Designing a small binder for a DUF1877 protein

How do you hold on to a surface that is both oily and charged? The site on this target, a DUF1877 domain-containing protein from Actinomycetes, mixes aromatic and leucine side chains with acids and bases. A binder has to cover the oily parts without stranding a charge. Every structure and outcome here comes from computer prediction, with nothing measured in an assay.

Target sequence: MGLVMSFTRVTPEELERAVADPVWAGKLMDFLGALDSPDQPDGYLDKSWDGLQYLLDKAGVSVGLQEDGIPINEDNTFAGWRADAVKRASELLKATPFEDLAGYFDPTEMTEREVYPSFWDADDLEYLRGSYETLVEFFKVTAASKSGAIRSFG

Starting binder, 81 residues: EEEELSEEEEEMLERILEFLFRGRPRFKEVFERIFSSDDEDREEFLEIFIARLRRYFPGFPFNREIAEALFDRLKREFGLN

Structure prediction before any mutation:
């Protein structure tokens, strides 16, 4: 039970094919997951995606973890981030140390607003910090290799 | 008749096979599904597969002959035709 988000680095060619063919995209994501390559940057955000988005929004950082990218399939379980979108997000995230986000952390408000997963307390700040570091590193490595990304959600 | 792999190429192929089978419980299932797909998808995924292996074994000169040998061994290991 739970909505988790992850990002997977893909080549530009893989991305364009996935965007054009949702069935093929599903096969690609199954294959890459089964291969489990150690050189694939970690892009797993677990359930942190909405908390991170809350902080990014409060800080005015235009990275939409859920909303950016090109929808691949109808239920939005996959979205494609082209290399230029990855590069732009990487630049925005690199310019935003977690300390700039931490000041907006408000677990009472986040709980009240039902930011997923709908309950927040003071201990969750370090959870968000770790997830943010994962996100920044993913986008940095992916941008450096001029790659695209597929966001998985569900 | 096919060109024989060198002793070094054979050793590397065994290392690749060991790498693939260690800790990848879904690999057989997913490989079987790709192998049973139409020829268009199969060839594409084989190319993607080799490209990913090059990231792990960057000094190893993957060529068509070695890729075919690896593929044939995977087919035999999984009981595929």
């Amino acid at each position: 039970m739970g909505l988790v988000m992850s990002f997977t680095r893909v080549t530009p060619e893989e991305l364009e094919r996935a965007v054009a063919d949702p069935v093929w995209a599903g096969k690609l994501m199954d294959f890459l997951g089964a291969l489990d390559s150690p050189d694939q940057p970690d892009g797993y955000l677990d359930k942190s995606w909405d908390g991170l988005q809350y902080l990014l929004d409060k800080a005015g950082v235009s990275v939409g973890l859920q909303e950016d990218g090109i929808p691949i399939n109808e239920d939005n379980t996959f979205a494609g981030w082209r290399a230029d979108a990855v590069k732009r997000a990487s630049e925005l995230l690199k310019a935003t140390p977690f300390e700039d986000l931490a000041g907006y952390f408000d677990p009472t408000e986040m709980t009240e607003r039902e930011v997923y997963p709908s309950f927040w307390d003071a201990d969750d700040l370090e959870y968000l910090r770790g997830s943010y570091e994962t996100l920044v590193e993913f986008f940095k490595v992916t941008a450096a290799s001029k790659s695209g990304a597929i966001r998985s959600f569900g | 008749e096919e060109e024989e792999l060198s002793e070094e190429e054979e050793e590397m192929l065994e290392r690749i096979l060991e790498f693939l089978f260690r800790g990848r419980p879904r690999f057989k299932e997913v490989f079987e599904r790709i192998f049973s797909s139409d020829d268009e998808d199969r060839e594409e995924f084989l190319e993607i597969f080799i490209a990913r292996l090059r990231r792990y074994f960057p000094g190893f000169p993957f060529n068509r002959e070695i890729a075919e040998a690896l593929f044939d061994r995977l087919k035999r290991e999984f009981g595929l035709n």

In the starting model, the binder's second and third helices lie against the target's W24, L28, F31 and L35, with salt bridges around them. Each variant adds mutations to the best design so far and is compared with it. Mutations always belong to the binder.

Problem: How does the V30Q, Y56W variant fare against the starting design?

Solution: It is predicted to fare far worse. V30, in the second helix, rests on the target's F31 and A34, while Y56, in the third, hydrogen bonds to the backbone of the target's S37. The variant has no reliable pose. Polar glutamine may suit that oily spot poorly, but the mutations are not tested separately.

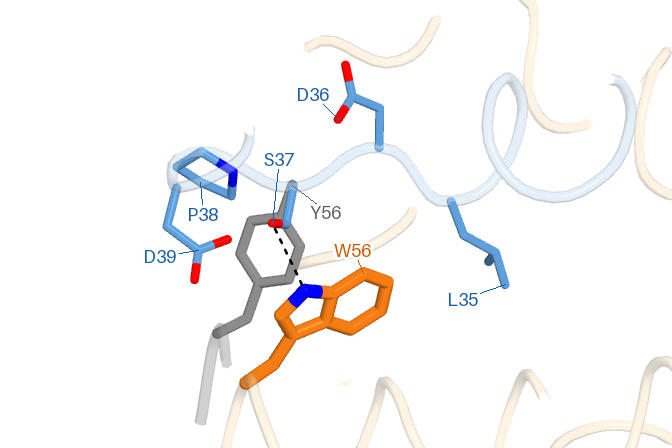
Y56W near the target's L35 to D39, with the old side chain gray, the new one orange and target residues blue. The close-ups each come from a single predicted structure, whose polar contacts are dashed; the text counts only contacts that most of the models share.

Problem: Does predicted binding rise after F19H and R52Y?

Solution: No, it falls sharply, and the model cannot place the binder confidently. F19, in the first helix, has no lasting target contact. R52 pairs with the target's E14 and lies against its L32 and L35. Tyrosine cannot form that salt bridge, a plausible cause.

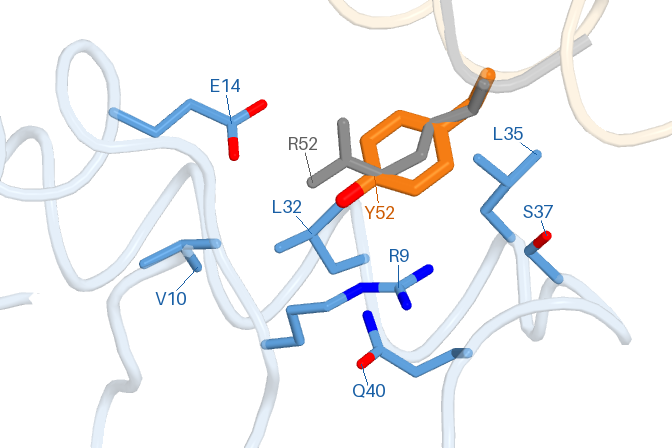
R52Y with the target's E14, L32 and L35.

Problem: If the binder carried E40I and I48V, would it bind more strongly?

Solution: No, it is expected to weaken greatly. I48 touches the target's E14, W24, L28 and F31, whereas E40 has no steady partner there. Valine trims a carbon at the interface and isoleucine removes a charge outside it. With no dependable pose, the cause stays open.

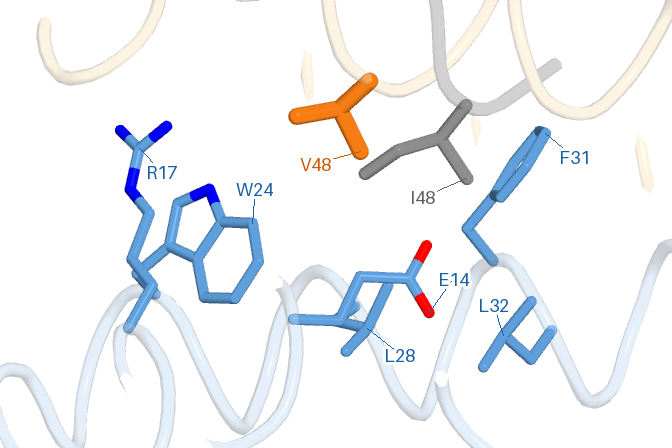
I48V with the target's E14, W24, L28 and F31.

Problem: How does the L20I, E44D variant compare?

Solution: It fares worse in the prediction. L20 only grazes the target's L35, and I20 makes no steady contact. D44 keeps E44's salt bridge to the target's R17 but loses the hydrogen bond to its W24, perhaps because aspartate is shorter. The binder's R26 also loses its bridge to the target's D30.

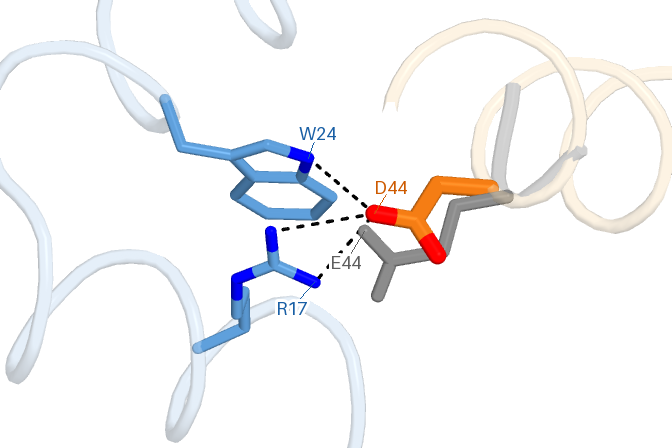
E44D with the target's R17 and W24.

Problem: Does computed binding improve after D41R and F49L?

Solution: No, it drops steeply, leaving no trustworthy pose. D41 pairs with the target's R17 and K27, so arginine would bring like charges together. F49 covers the target's F31 and L35 with a ring that leucine lacks. Either change could be responsible.

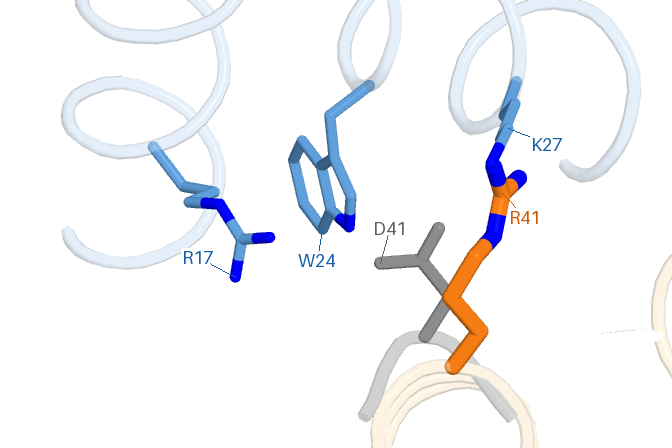
D41R, laid onto the earlier pose, with the target's R17, W24 and K27.

Problem: Would I48V together with Y56W strengthen binding?

Solution: Yes, it is predicted to get stronger. V48 reaches the same target residues as I48. W56 gives up the hydrogen bond to the target's S37 and settles on its L35 and P38, a nonpolar surface suited to a broad ring. The binder's R24 gains a hydrogen bond to the backbone of the target's D36, though D41 loses its bridge to the target's R17.

Both mutations carry forward. Each has appeared in a much poorer variant, which casts suspicion on their earlier partners, V30Q and E40I, although the two may also depend on each other.

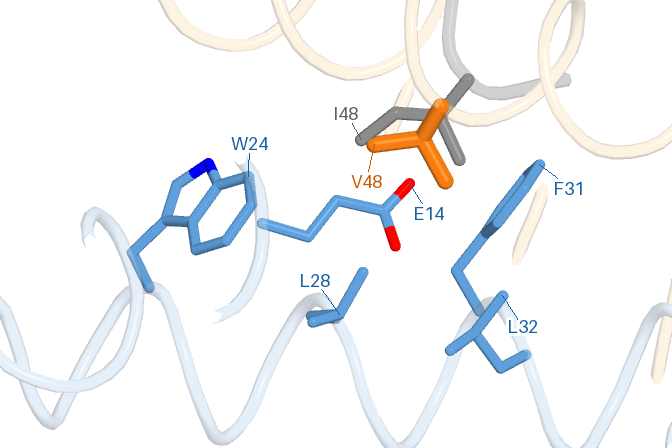
I48V with the target's E14, W24, L28, F31 and L32.

Problem: How does the V30A, V48I variant fare against the best design so far?

Solution: It is modelled as far worse. A30 still touches the target's F31 and A34, with less side chain to offer. The restored I48 keeps the target's W24 and F31 but misses its E14 and L28, and R24's new hydrogen bond disappears. Together the mutations seem to unsettle the fit.

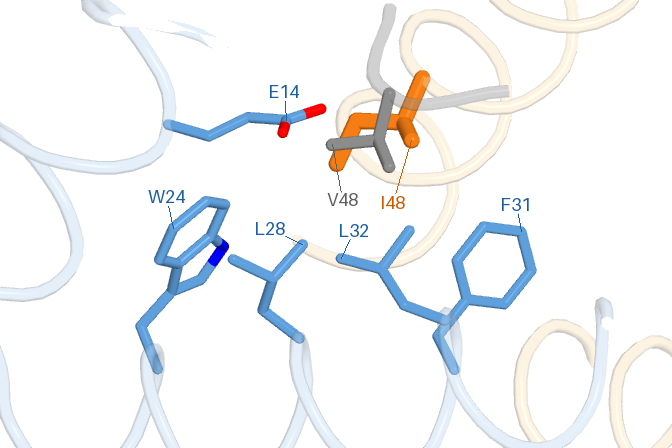
V48I with the target's E14, W24, L28 and F31.

Problem: Does predicted binding go up with F49Y and R55K?

Solution: No, it falls a long way, and the pose becomes uncertain. Tyrosine adds a hydroxyl where F49 meets the target's oily F31 and L35. R55 lies against the target's R9 and D39 and hydrogen bonds to its S147. Lysine keeps the charge but lacks arginine's flat, hydrogen-bonding tip, so either swap might hurt.

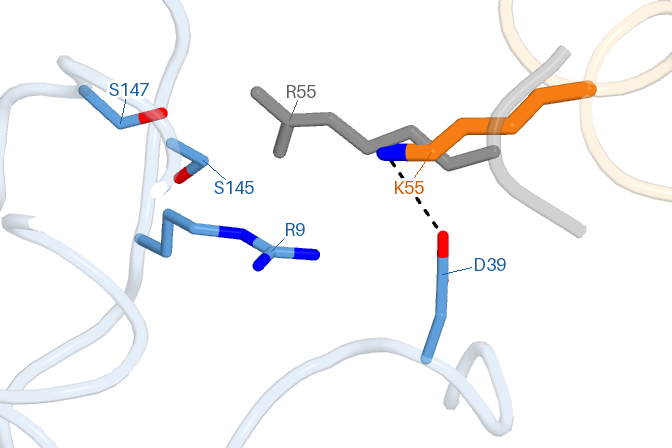
R55K with the target's R9, D39 and S147.

Problem: If the binder carried F27Y and V48L, would it hold more tightly?

Solution: No, the model expects much weaker binding and finds no convincing pose. The binder's F27 sits on the target's A34 and L35, which offer a hydroxyl little. Leucine is longer than V48 and branches differently, so it may fit poorly beside the target's L28 and F31.

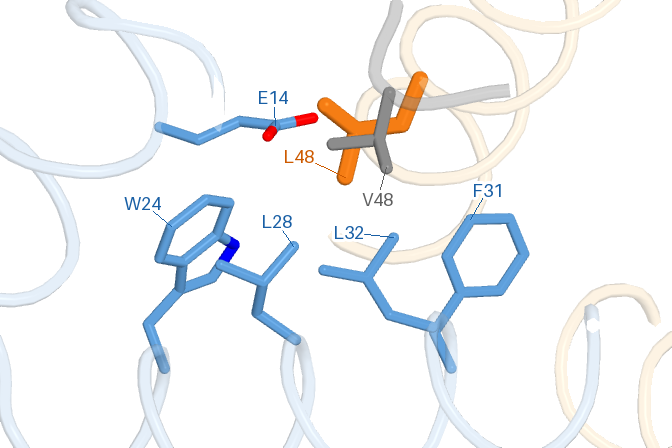
V48L with the target's E14, W24, L28 and F31.

Problem: How does the F27M, E40A variant do?

Solution: It does far worse in the prediction. M27 keeps the target's L35 but loses its A34, and the binder's R33 loses its bridge to the target's D30. A flexible chain may brace this edge less well than a ring. A40, like E40, has no steady target contact, yet could matter by changing the binder's charge.

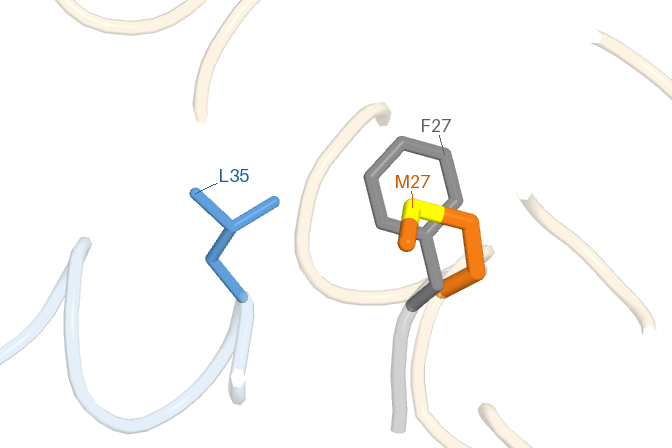
F27M with the target's L35, the old binder laid onto the new pose.

Problem: Does computed binding rise after R33M and R52H?

Solution: No, it falls heavily. M33 trades the salt bridge with the target's D30 for contact with its K27. H52 still touches the target's L32 and L35 but no longer pairs with its E14. Packing alone apparently cannot replace these charge pairs, though their separate worth is unknown.

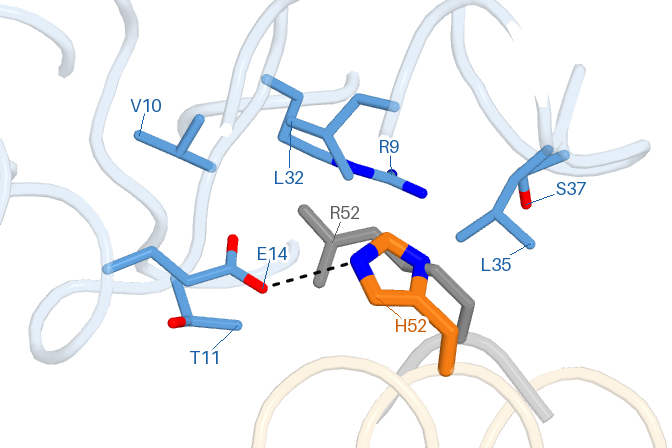
R52H with the target's E14, L32 and L35.

Problem: Would D41K and E44Q make binding stronger?

Solution: No, it is predicted to weaken severely, with no reliable pose. D41 pairs with the target's K27, and E44 with its R17. Reversing one charge and neutralizing the other probably leaves this basic patch without a partner.

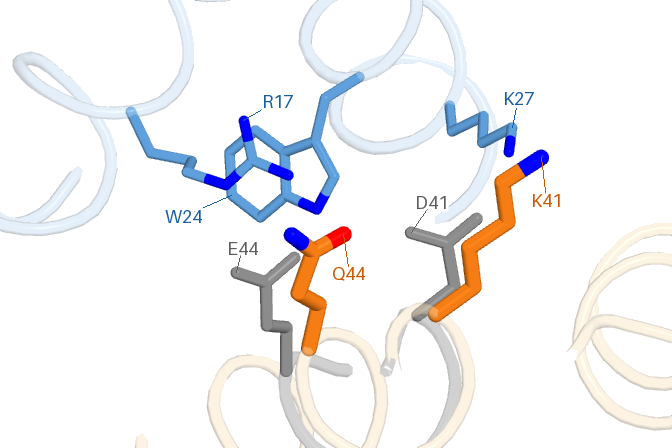
D41K and E44Q, laid onto the earlier pose, with the target's R17, W24 and K27.

Problem: How does the F45L, R55H variant compare?

Solution: It is computed to be far worse. F45 spans the target's W24, K27, L28 and F31, and the smaller leucine no longer reaches F31. H55 hydrogen bonds to the target's D39 but loses its R9 and S147. Escaping the like charge of R9 apparently does not offset the losses.

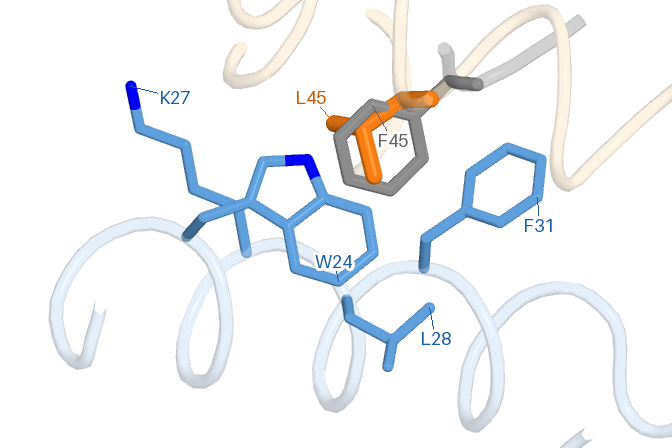
F45L with the target's W24, K27, L28 and F31.

Problem: Does predicted binding rise after F19Q and A51V?

Solution: Yes, it rises. A51 only brushes the target's T11 and E14, while the larger valine sits against T11, possibly filling a small gap. Contact with the target's W24 is gained by E44 and lost by V48. Neither F19 nor Q19 makes steady target contact, but an indirect effect remains possible. Both mutations carry forward.

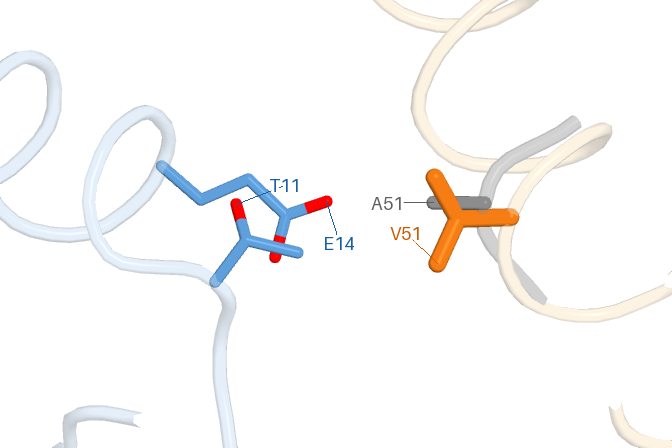
A51V with the target's T11 and E14.

Problem: If the binder carried R26A and V51N, would binding strengthen?

Solution: No, it is expected to weaken greatly. N51 barely reaches the target's T11, where valine made firm contact. R26 only skims the target's D30, G33 and A34, and alanine just A34. These small contact changes do not explain so large a drop.

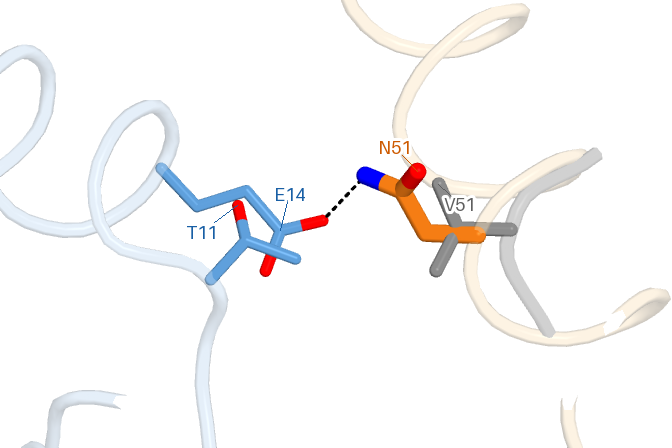
V51N with the target's T11 and E14.

Problem: How does the D41E, V51N variant fare against the best design so far?

Solution: It fares about equally in the prediction, so neither mutation is kept. E41 preserves the bridge to the target's K27, and its longer chain lies against that residue and the target's W24. This time N51 does rest on the target's T11. That points toward R26A in the previous drop, unless D41E is masking a cost of asparagine.

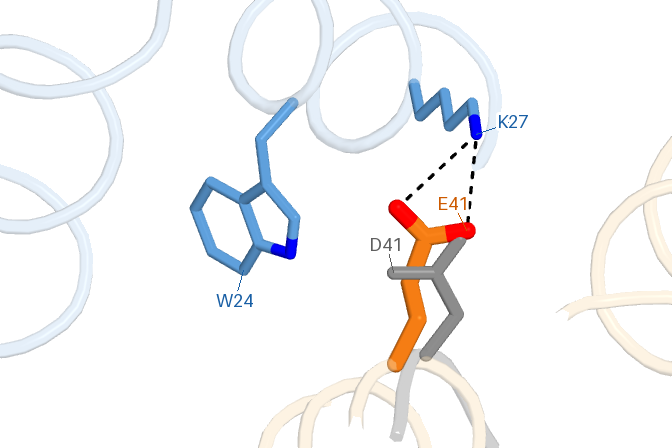
D41E with the target's W24 and K27.

Problem: Does modelled binding improve with R33I and F49Q?

Solution: No, it falls sharply, and no confident placement emerges. Isoleucine cannot pair with the target's D30 as R33 does, and glutamine replaces F49 with a polar group against the target's F31 and L35. Both are plausible costs.

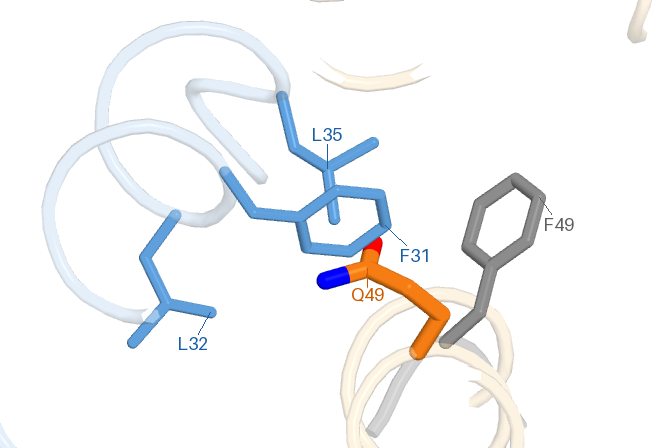
F49Q, laid onto the earlier pose, with the target's F31, L32 and L35.

The best design overall carries F19Q, I48V, A51V and Y56W. It has a confidently modelled interface and is predicted to bind far better than the start.

Final sequence: EEEELSEEEEEMLERILEQLFRGRPRFKEVFERIFSSDDEDREEFLEVFIVRLRRWFPGFPFNREIAEALFDRLKREFGLN

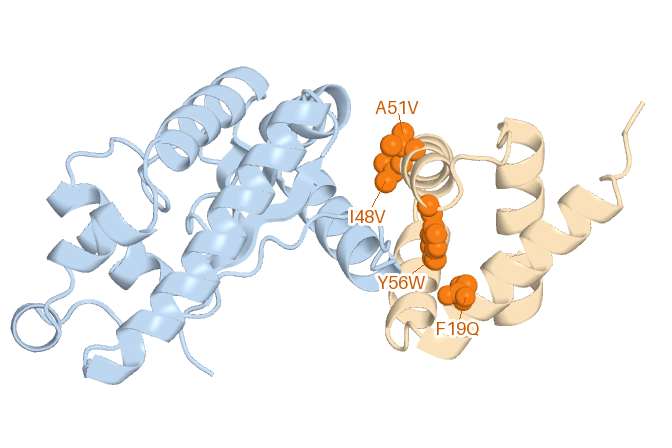
The final complex, with the target pale blue, the binder pale orange and side chains that differ from the start as orange spheres.

So what does this target want? Because the mutations come in pairs, the lessons for single positions are inferences. The predictions favor a nonpolar center, with the binder's F27, V30, I34, F45, V48 and F49 covering the target's stretch from W24 to L35. They favor phenylalanine at 27, 45 and 49, and compact valine at 30 and 48. At the edges, they favor tryptophan at 56 against the target's L35 and P38, and valine at 51 against its T11, where asparagine can also be tolerated.

Around that center, the predictions favor matched charges: the binder's R33 for the target's D30, R52 for its E14, either acid at 41 for its K27, and E44 for its R17 and W24. They also favor keeping the binder's R55, despite the target's nearby R9, and its R26 and E40, whose contacts reveal little. The changes to avoid are polar groups in the oily center, smaller replacements for its rings, positive charge at 41 and the loss of the arginines that pair with the target's acids.